# Nanobody mutations against Ta1429

A proline in a short loop between two helical stretches is the landmark of this site on the UPF0159 protein Ta1429 from Thermoplasma acidophilum. All structures and binding outcomes here are computer predictions, not measurements.

Target sequence: EKVRLIKYSNEREEMQKVLALLMYPFAEDASGIISRIKAMELSEASAILERIRDLRKNRRMKVGRPFEAVNYVFEVTTNYGAFRDLQRHRFLSIVRKPLTVSYGFDVPPIIAKMPDLSEEYAEAMKDAERVYRIIKERYGAWIAQYAVPFAYRYPVVFTTNLAEATYFIELRSTPQAHFDLRDIAIRMYNEIKSVHPSLAGIIKFV

Starting nanobody: QVQLVESGGALVQPGGSLRLSCAASGFTFSDYQMRWYRQAPGKEREWVAAISYEGGSTAYEDSVKGRFTISRDDARNTVYLQMNSLKPEDTAVYYCAKEGDYVWGTYEFDSWGQGTQVTVSS

Predicted structure:
């Protein structure tokens, strides 16, 4: 799948952590905050998040540092262009696998419209795939990646937090964003919503 | 042992409504987020809706938002999916799922049931 959320934590625990960090600067006693948060029903917690959401009048207003405490690991399979744009964003860790032919390749729309070029393009990709497999068998996957054309997709794993994810999603979900990056942003948003329906409410400008 | 049993799937006409149920046992139901997924023939399973523990928050995939409503009854250990304004593209097997304690990826869950078939055709 193009975007996979491969690690996240239980929402109740993440909610409590965020709320504790939000309330700490205004409290005399940390143990009092912990007791109040443990007694807090989800509806009250969600109301606090909705108020924070409402105070954000535009996407330039950041969500705040307490949301950095909610961490995610994503795997994204995409072409080189989208990968370069992903690298511009500050992530805690980016790890990628050696390039391979296993994830398919993209055909540029202009080539796809021209049958002669489209067939020639596909033949070139098949030739590269054959060379990749020979090199992999003989020298291993790390060396074989040098035979993989730029059009092939490859997976990238990165770690982020809800504050950074909110910034990325709100920035790249706009019509002005490159299509591939907008698609990734929307898919990340759906992944976060599916596991953290309460916390995802902070992501406003999608 | 966790057990999830979906029911309520049927054949309906476009524009019709259905209510799916998922009876849960083998865990403390109120402590967990519950989700609905669906899988159409020849397609990958996709997330449809989620409801937080204690029912405080819900979230929906964009194509069903406004038409589908997820809810839960913690006294009966049951999660529901009310589906209104059904379209042919909603035709799929619908699965409920329990949030896992230590989950790797959205499409990997601790358990789900056999699913219930929803068919929308004229």
């Amino acid at each position: 799948e193009k975007v996979r959320l491969i690690k996240y934590s239980n929402e109740r625990e993440e909610m409590q952590k965020v709320l504790a960090l939000l309330m700490y600067p205004f409290a005399e006693d940390a143990s009092g905050i912990i007791s109040r948060i443990k007694a807090m029903e989800l509806s009250e917690a969600s109301a606090i998040l909705e108020r924070i959401r409402d105070l954000r009048k535009n996407r330039r207003m950041k969500v705040g540092r307490p949301f950095e405490a909610v961490n995610y690991v994503f795997e994204v399979t995409t072409n080189y262009g989208a990968f370069r744009d992903l690298q511009r964003h500050r992530f805690l860790s980016i790890v990628r696998k050696p390039l391979t032919v296993s994830y398919g390749f993209d055909v540029p729309p202009i080539i796809a419209k021209m049958p002669d070029l489209s067939e020639e393009y596909a033949e070139a990709m098949k030739d590269a795939e054959r060379v990749y497999r020979i090199i992999k068998e003989r020298y291993g996957a790390w060396i074989a990646q040098y035979a993989v054309p730029f059009a092939y997709r490859y997976p990238v794993v990165f770690t982020t937090n809800l504050a950074e994810a909110t910034y990325f999603i709100e920035l790249r979900s706009t019509p002005q964003a490159h299509f591939d990056l907008r698609d990734i942003a929307i898919r990340m948003y759906n992944e976060i919503k599916s596991v953290h329906p309460s916390l995802a409410g902070i992501i406003k400008f999608v | 042992q966790v057990q999830l049993v979906e029911s309520g799937g049927a054949l309906v006409q476009p524009g019709g409504s259905l209510r799916l149920s998922c009876a849960a046992s083998g865990f403390t139901f109120s402590d967990y987020q519950m989700r609905w997924y669906r899988q159409a023939p020849g397609k990958e399973r996709e997330w449809v809706a989620a409801i937080s523990y204690e029912g405080g928050s819900t979230a929906y995939e964009d194509s069903v938002k406004g038409r589908f409503t997820i809810s839960r009854d913690d006294a009966r250990n049951t999660v529901y999916l009310q589906m209104n304004s059904l379209k042919p593209e909603d035709t799929a097997v619908y699965y409920c799922a329990k949030e896992g304690d230590y989950v790797w990826g959205t499409y990997e869950f601790d358990s789900w049931g056999q699913g219930t078939q929803v068919t929308v055709s004229s």

Residues are numbered sequentially along each chain, not by an antibody scheme. The baseline is the best design so far, initially the starting nanobody, which has no reliable placement on the target.

1. The mutation is A to L at position 59 in CDR2, where the alanine has no assignable contacts. The mutant is an equally poor predicted binder and is set aside. It also lacks a reliable placement, so it says little about leucine here.

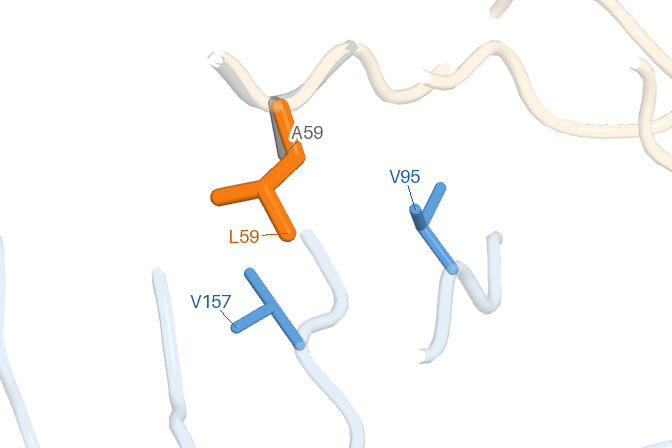
A to L at 59 with target V95 and V157, the old binder overlaid on the new pose (old side chain gray, new orange, target blue). Each close-up shows one of several predicted models, with close polar atoms joined by dashes; the text goes by what most predictions agree on, which may be fewer bonds.

2. This mutant combines G to S at position 56 in CDR2 with T to S at position 106 in CDR3, neither with known contacts. The prediction stays just as poor, and the baseline stands. The serines bring no defined interface.

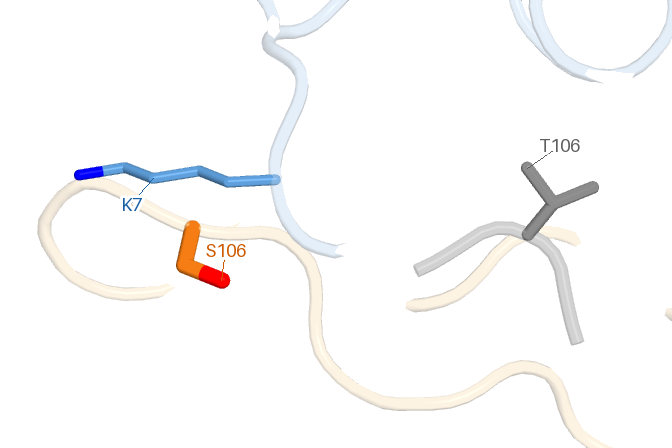
T to S at 106, with target K7.

3. T to S at position 106 returns, now with W to Y at position 104, in a CDR3 with no assignable contacts. The modelled interface improves greatly, and both mutations enter the baseline. The nanobody now has a defined pose, yet neither new residue steadily touches the target, so contacts do not explain the gain. Since S106 did not help alongside S56, replacing the tryptophan may matter, perhaps through loop shape, but that mutation is never tested alone.

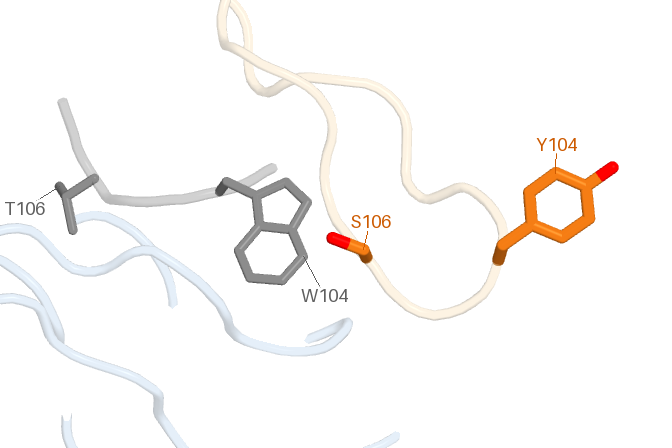
W to Y at 104 and T to S at 106, with no target residue near enough to draw.

4. CDR2 takes A to N at position 50, Y to Q at position 53 and A to F at position 59. In the baseline, A50 rests on target S194, Y53 hydrogen-bonds to target N10, and A59 lies against target K193 and P197. The mutant comes out far behind in the prediction and is dropped. No dependable pose remains. Larger side chains may crowd the surface where the alanines fit, although losing the tyrosine could also contribute.

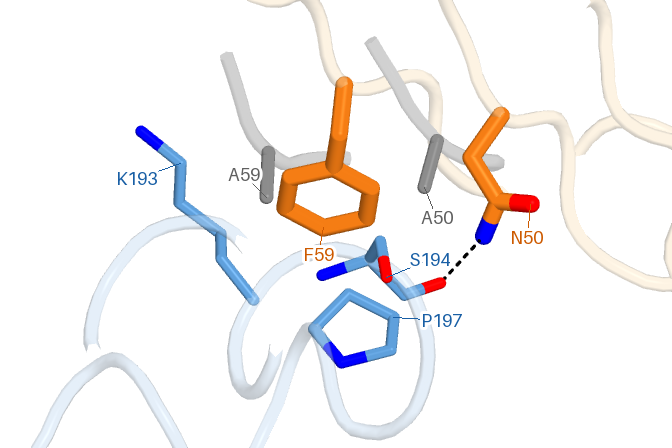
A to F at 59 and A to N at 50, with target K193, S194 and P197.

5. The mutations are Q to R at position 33 in CDR1, E to W at position 54 in CDR2 and Y to K at position 104. Q33 hydrogen-bonds to the backbone of target V195 and touches P197, E54 sits near the like-charged target E41, and Y104 has no stable contact. The set is expected to reduce affinity sharply and is not kept. The placement becomes uncertain, so any relief of charge repulsion is apparently outweighed.

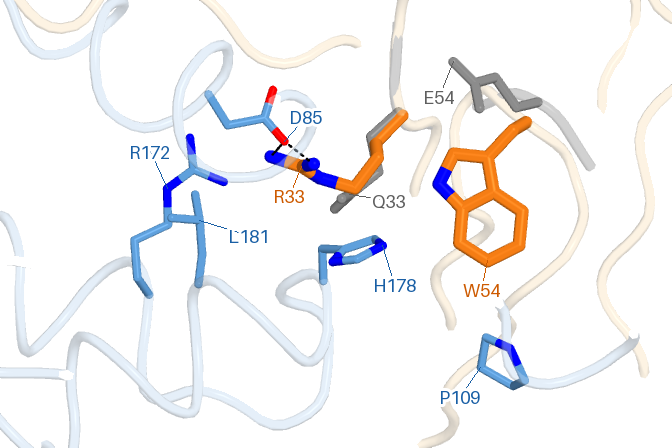
Q to R at 33 and E to W at 54, overlaid on the new pose with target D85, R172 and H178.

6. Q to R at position 33 and Y to K at position 104 recur, with S to Y at position 57 in CDR2. Q33 meets target V195 and P197, and Y104 has no steady partner. S57 hydrogen-bonds to target S46 and S198 while nestling against P197 and S198. This is a far poorer predicted binder, and the baseline holds. The pose is again unresolved. Arginine is a shared suspect, but a tyrosine ring also seems unlikely to fit the serine's niche.

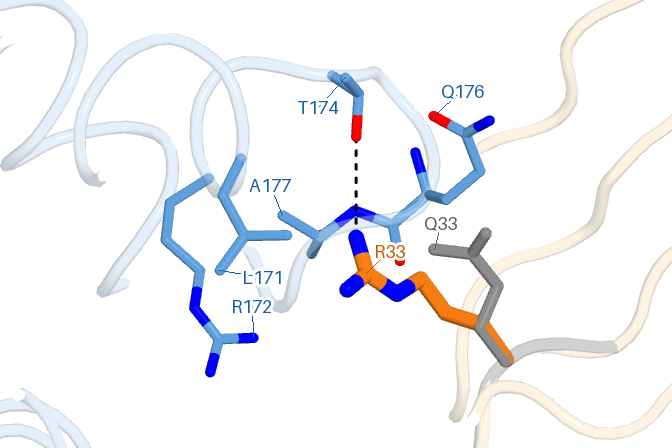
Q to R at 33, overlaid on the new pose with target L171, R172 and T174.

7. This mutant carries Q to K at position 33, A to T at position 50, Y to W at position 53 and Y to K at position 104. Beforehand, Q33 contacts target V195 and P197, A50 target S194, and Y53 target N10, while Y104 has no lasting contact. The combination is computed to be favorable and becomes the baseline. K33 keeps the glutamine's contacts and adds a salt bridge to target E11. T50 hydrogen-bonds to the backbone of target S194 and reaches P197. W53 trades the N10 bond for packing against target R12 and L42, and K104 finds no partner. The added charge pair and hydroxyl are plausible causes, though neither is isolated. Lysine at 104 now looks an unlikely sole cause of the preceding losses.

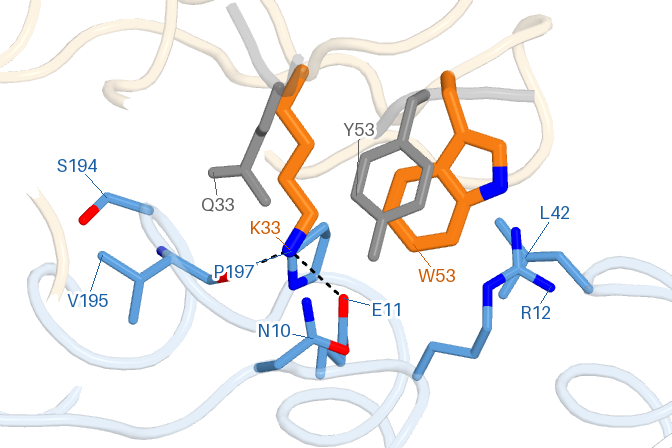
Q to K at 33 and Y to W at 53, with target E11, R12, L42, V195 and P197.

8. The mutations are R to Q at position 35 in CDR1, with S to F at position 52 and S to T at position 57 in CDR2. R35 hydrogen-bonds to the backbone of target S194, S52 grazes target L42, and S57 bonds to target S46 and S198. The modelled interface deteriorates severely, and the mutant is discarded. With no trustworthy pose, the cause is open: glutamine may be too short to reach the backbone, or the added ring or methyl group may crowd CDR2.

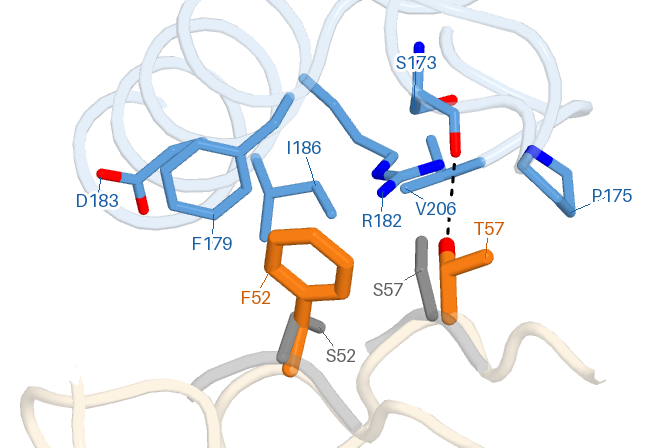
S to T at 57 and S to F at 52, overlaid on the new pose with target P175, F179 and R182.

9. D to E at position 31 in CDR1 and F to L at position 109 in CDR3 accompany a reversion, W to Y at position 53. Of the old residues, only W53 steadily touches the target, at R12 and L42. The mutant comes out ahead in the prediction and is the new baseline. Y53 keeps only the L42 contact, E31 and L109 have no stable partners, and K33 loses its bond to target V195. These contacts do not account for the improvement.

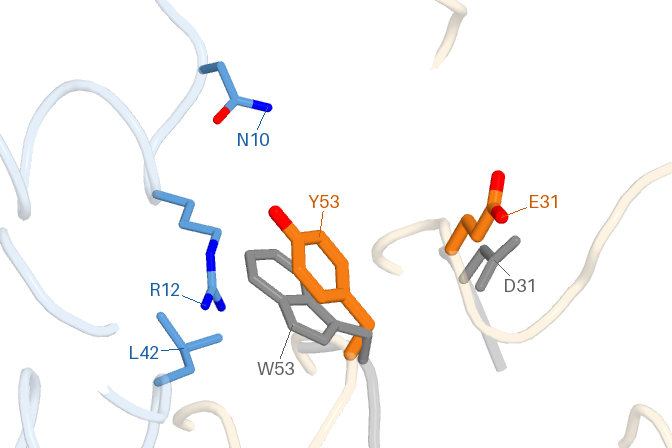
W to Y at 53 and D to E at 31, with target N10, R12 and L42.

10. This mutant has S to N at position 52, V to I at position 103 and L to F at position 109. S52 only brushes target E11, L42 and P197, and the two CDR3 residues make no lasting contact. Predicted binding is essentially unchanged, so the baseline stays. N52 hydrogen-bonds to target E11 and S198 and leans on L42. Binder E54 also engages L42, and K33 regains its bond to target V195, while R35 stops packing against target S194. The new hydrogen bonds may only repay the cost of displacing water.

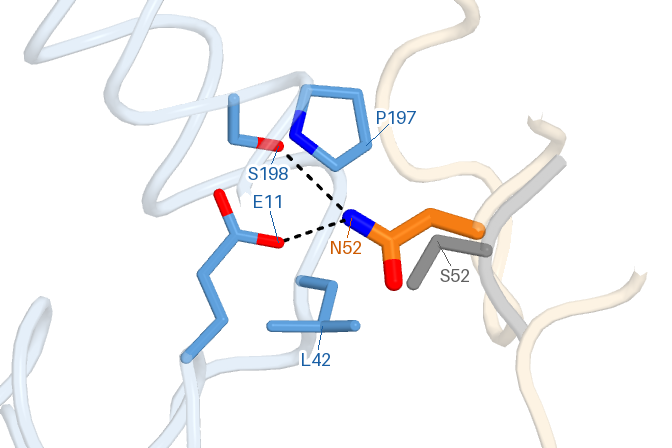
S to N at 52, with target E11, L42, P197 and S198.

11. CDR3 takes E to Y at position 108 and L to E at position 109, where neither old residue holds a target contact. The pair is computed to be unfavorable and is not carried forward. Y108 lies against target K7 and Y8 and bonds to the Y8 backbone, and binder Y53 bonds to target N10. However, binder Y102 loses its packing against target S9 and N10, as does binder Y107 against Y8. The new ring seems to gain its place at the expense of more useful contacts, though the relocated charge may also matter.

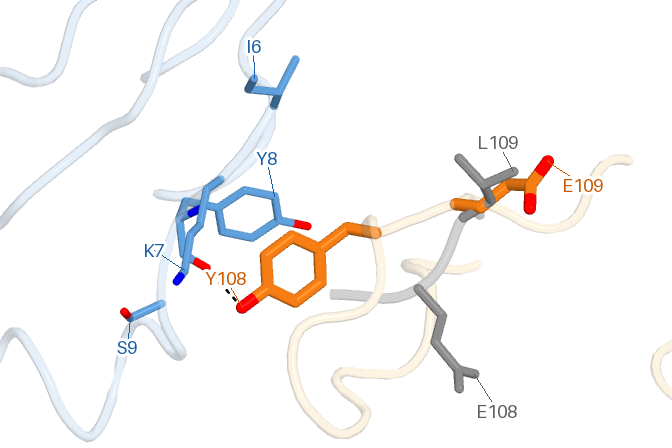
E to Y at 108 and L to E at 109, with target I6, K7, Y8 and S9.

12. S to N at position 52 and L to F at position 109 now come with K to E at position 104. S52 lightly touches target E11, L42 and P197, and the others have no steady partners. The mutant finishes about level in the prediction and is not adopted. N52 again bonds to target E11 and S198, with similar shifts at binder K33, R35 and E54, and framework E44 now touches target E1. E104 remains unengaged, which may be why the charge reversal is tolerated.

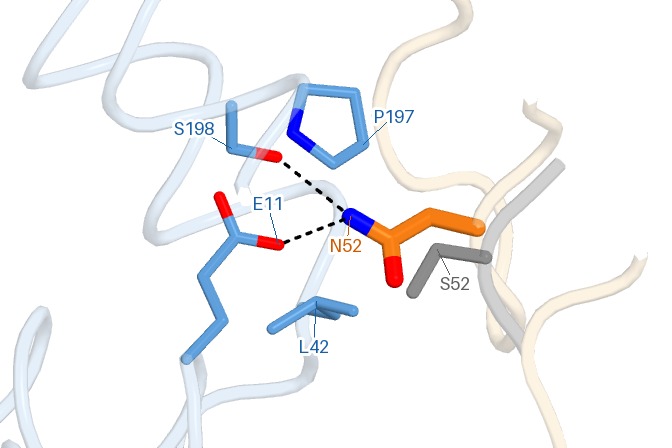
S to N at 52, among target E11, L42, P197 and S198.

13. The mutations are A to S at position 59, K to E at framework position 65 and L to F at position 109. Only A59 has steady contacts, with target K193 and P197. Expected affinity is about the same, and the baseline remains. S59 preserves that packing and bonds to the K193 backbone, suggesting that a small polar residue fits. E65 has no partner, and F109 skims target R4. Binder E99 and S106 gain packing on target Y8 and K7, while K33, R35 and Y53 lose some, so the changes may cancel.

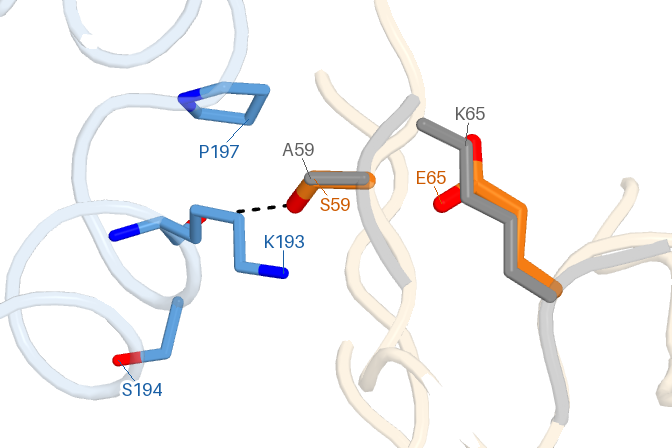
A to S at 59 and K to E at 65, with target K193, S194 and P197.

14. The sole mutation is E to I at position 54, where the glutamate makes only glancing contact with target R12 and L42. It is expected to reduce affinity greatly and is rejected. The nanobody can no longer be placed reliably, which such light contacts do not explain. Tryptophan here also accompanied a large loss, so this position may need a charged or polar side chain.

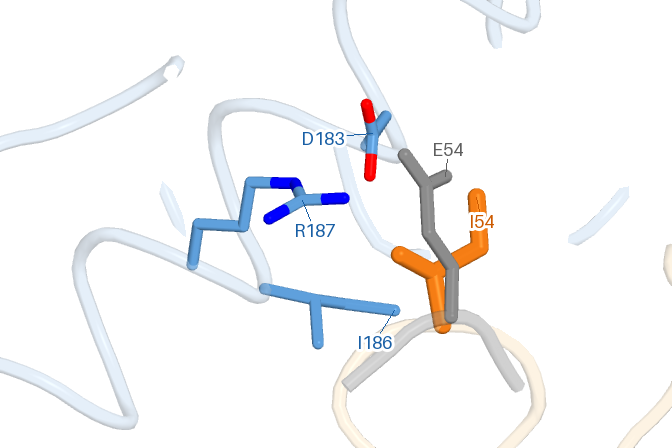
E to I at 54, overlaid on the new pose with target D183, I186 and R187.

The best design overall is mutant 9, a far better predicted binder than the start, with a confidently modelled interface. It differs from the start by E31, K33, T50, K104, S106 and L109.

Final sequence: QVQLVESGGALVQPGGSLRLSCAASGFTFSEYKMRWYRQAPGKEREWVATISYEGGSTAYEDSVKGRFTISRDDARNTVYLQMNSLKPEDTAVYYCAKEGDYVKGSYELDSWGQGTQVTVSS

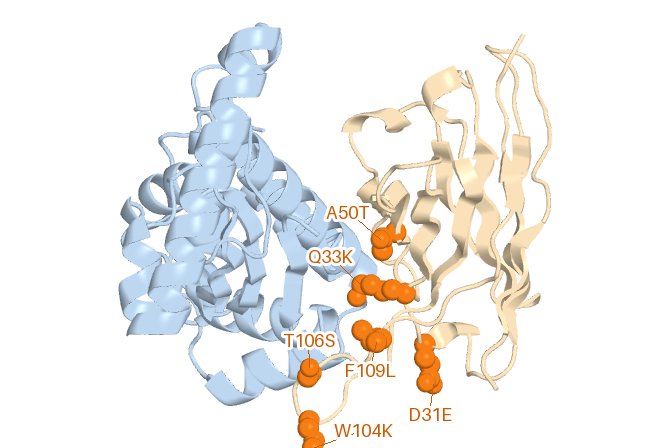
The final complex, with the target pale blue, the binder pale orange and side chains that differ from the start as orange spheres.

The predictions favor compact side chains around target S194, P197 and S198: threonine at binder position 50, serine at 57, and alanine or serine at 59. Beside them, lysine at 33 pairs with target E11, arginine at 35 bonds to the S194 backbone, and an aromatic residue at 53 covers target L42. The framework contributes too, although these residues are never varied: E44 and D62 form salt bridges with target R187 and K193, and W47 lies across target N190, K193 and S194. In CDR3, E99, Y102 and Y107 hold the target loop from Y8 to N10.

The predictions also favor keeping glutamate at 54, where isoleucine alone is enough to lose the pose. On the weaker evidence of combined mutations, they argue against large rings at 52, 57 and 59, arginine at 33, and changes at 108 and 109 that unsettle the CDR3 tyrosines. Extra hydrogen bonds from 52 or 59 are tolerated but bring no predicted gain in the combinations tried.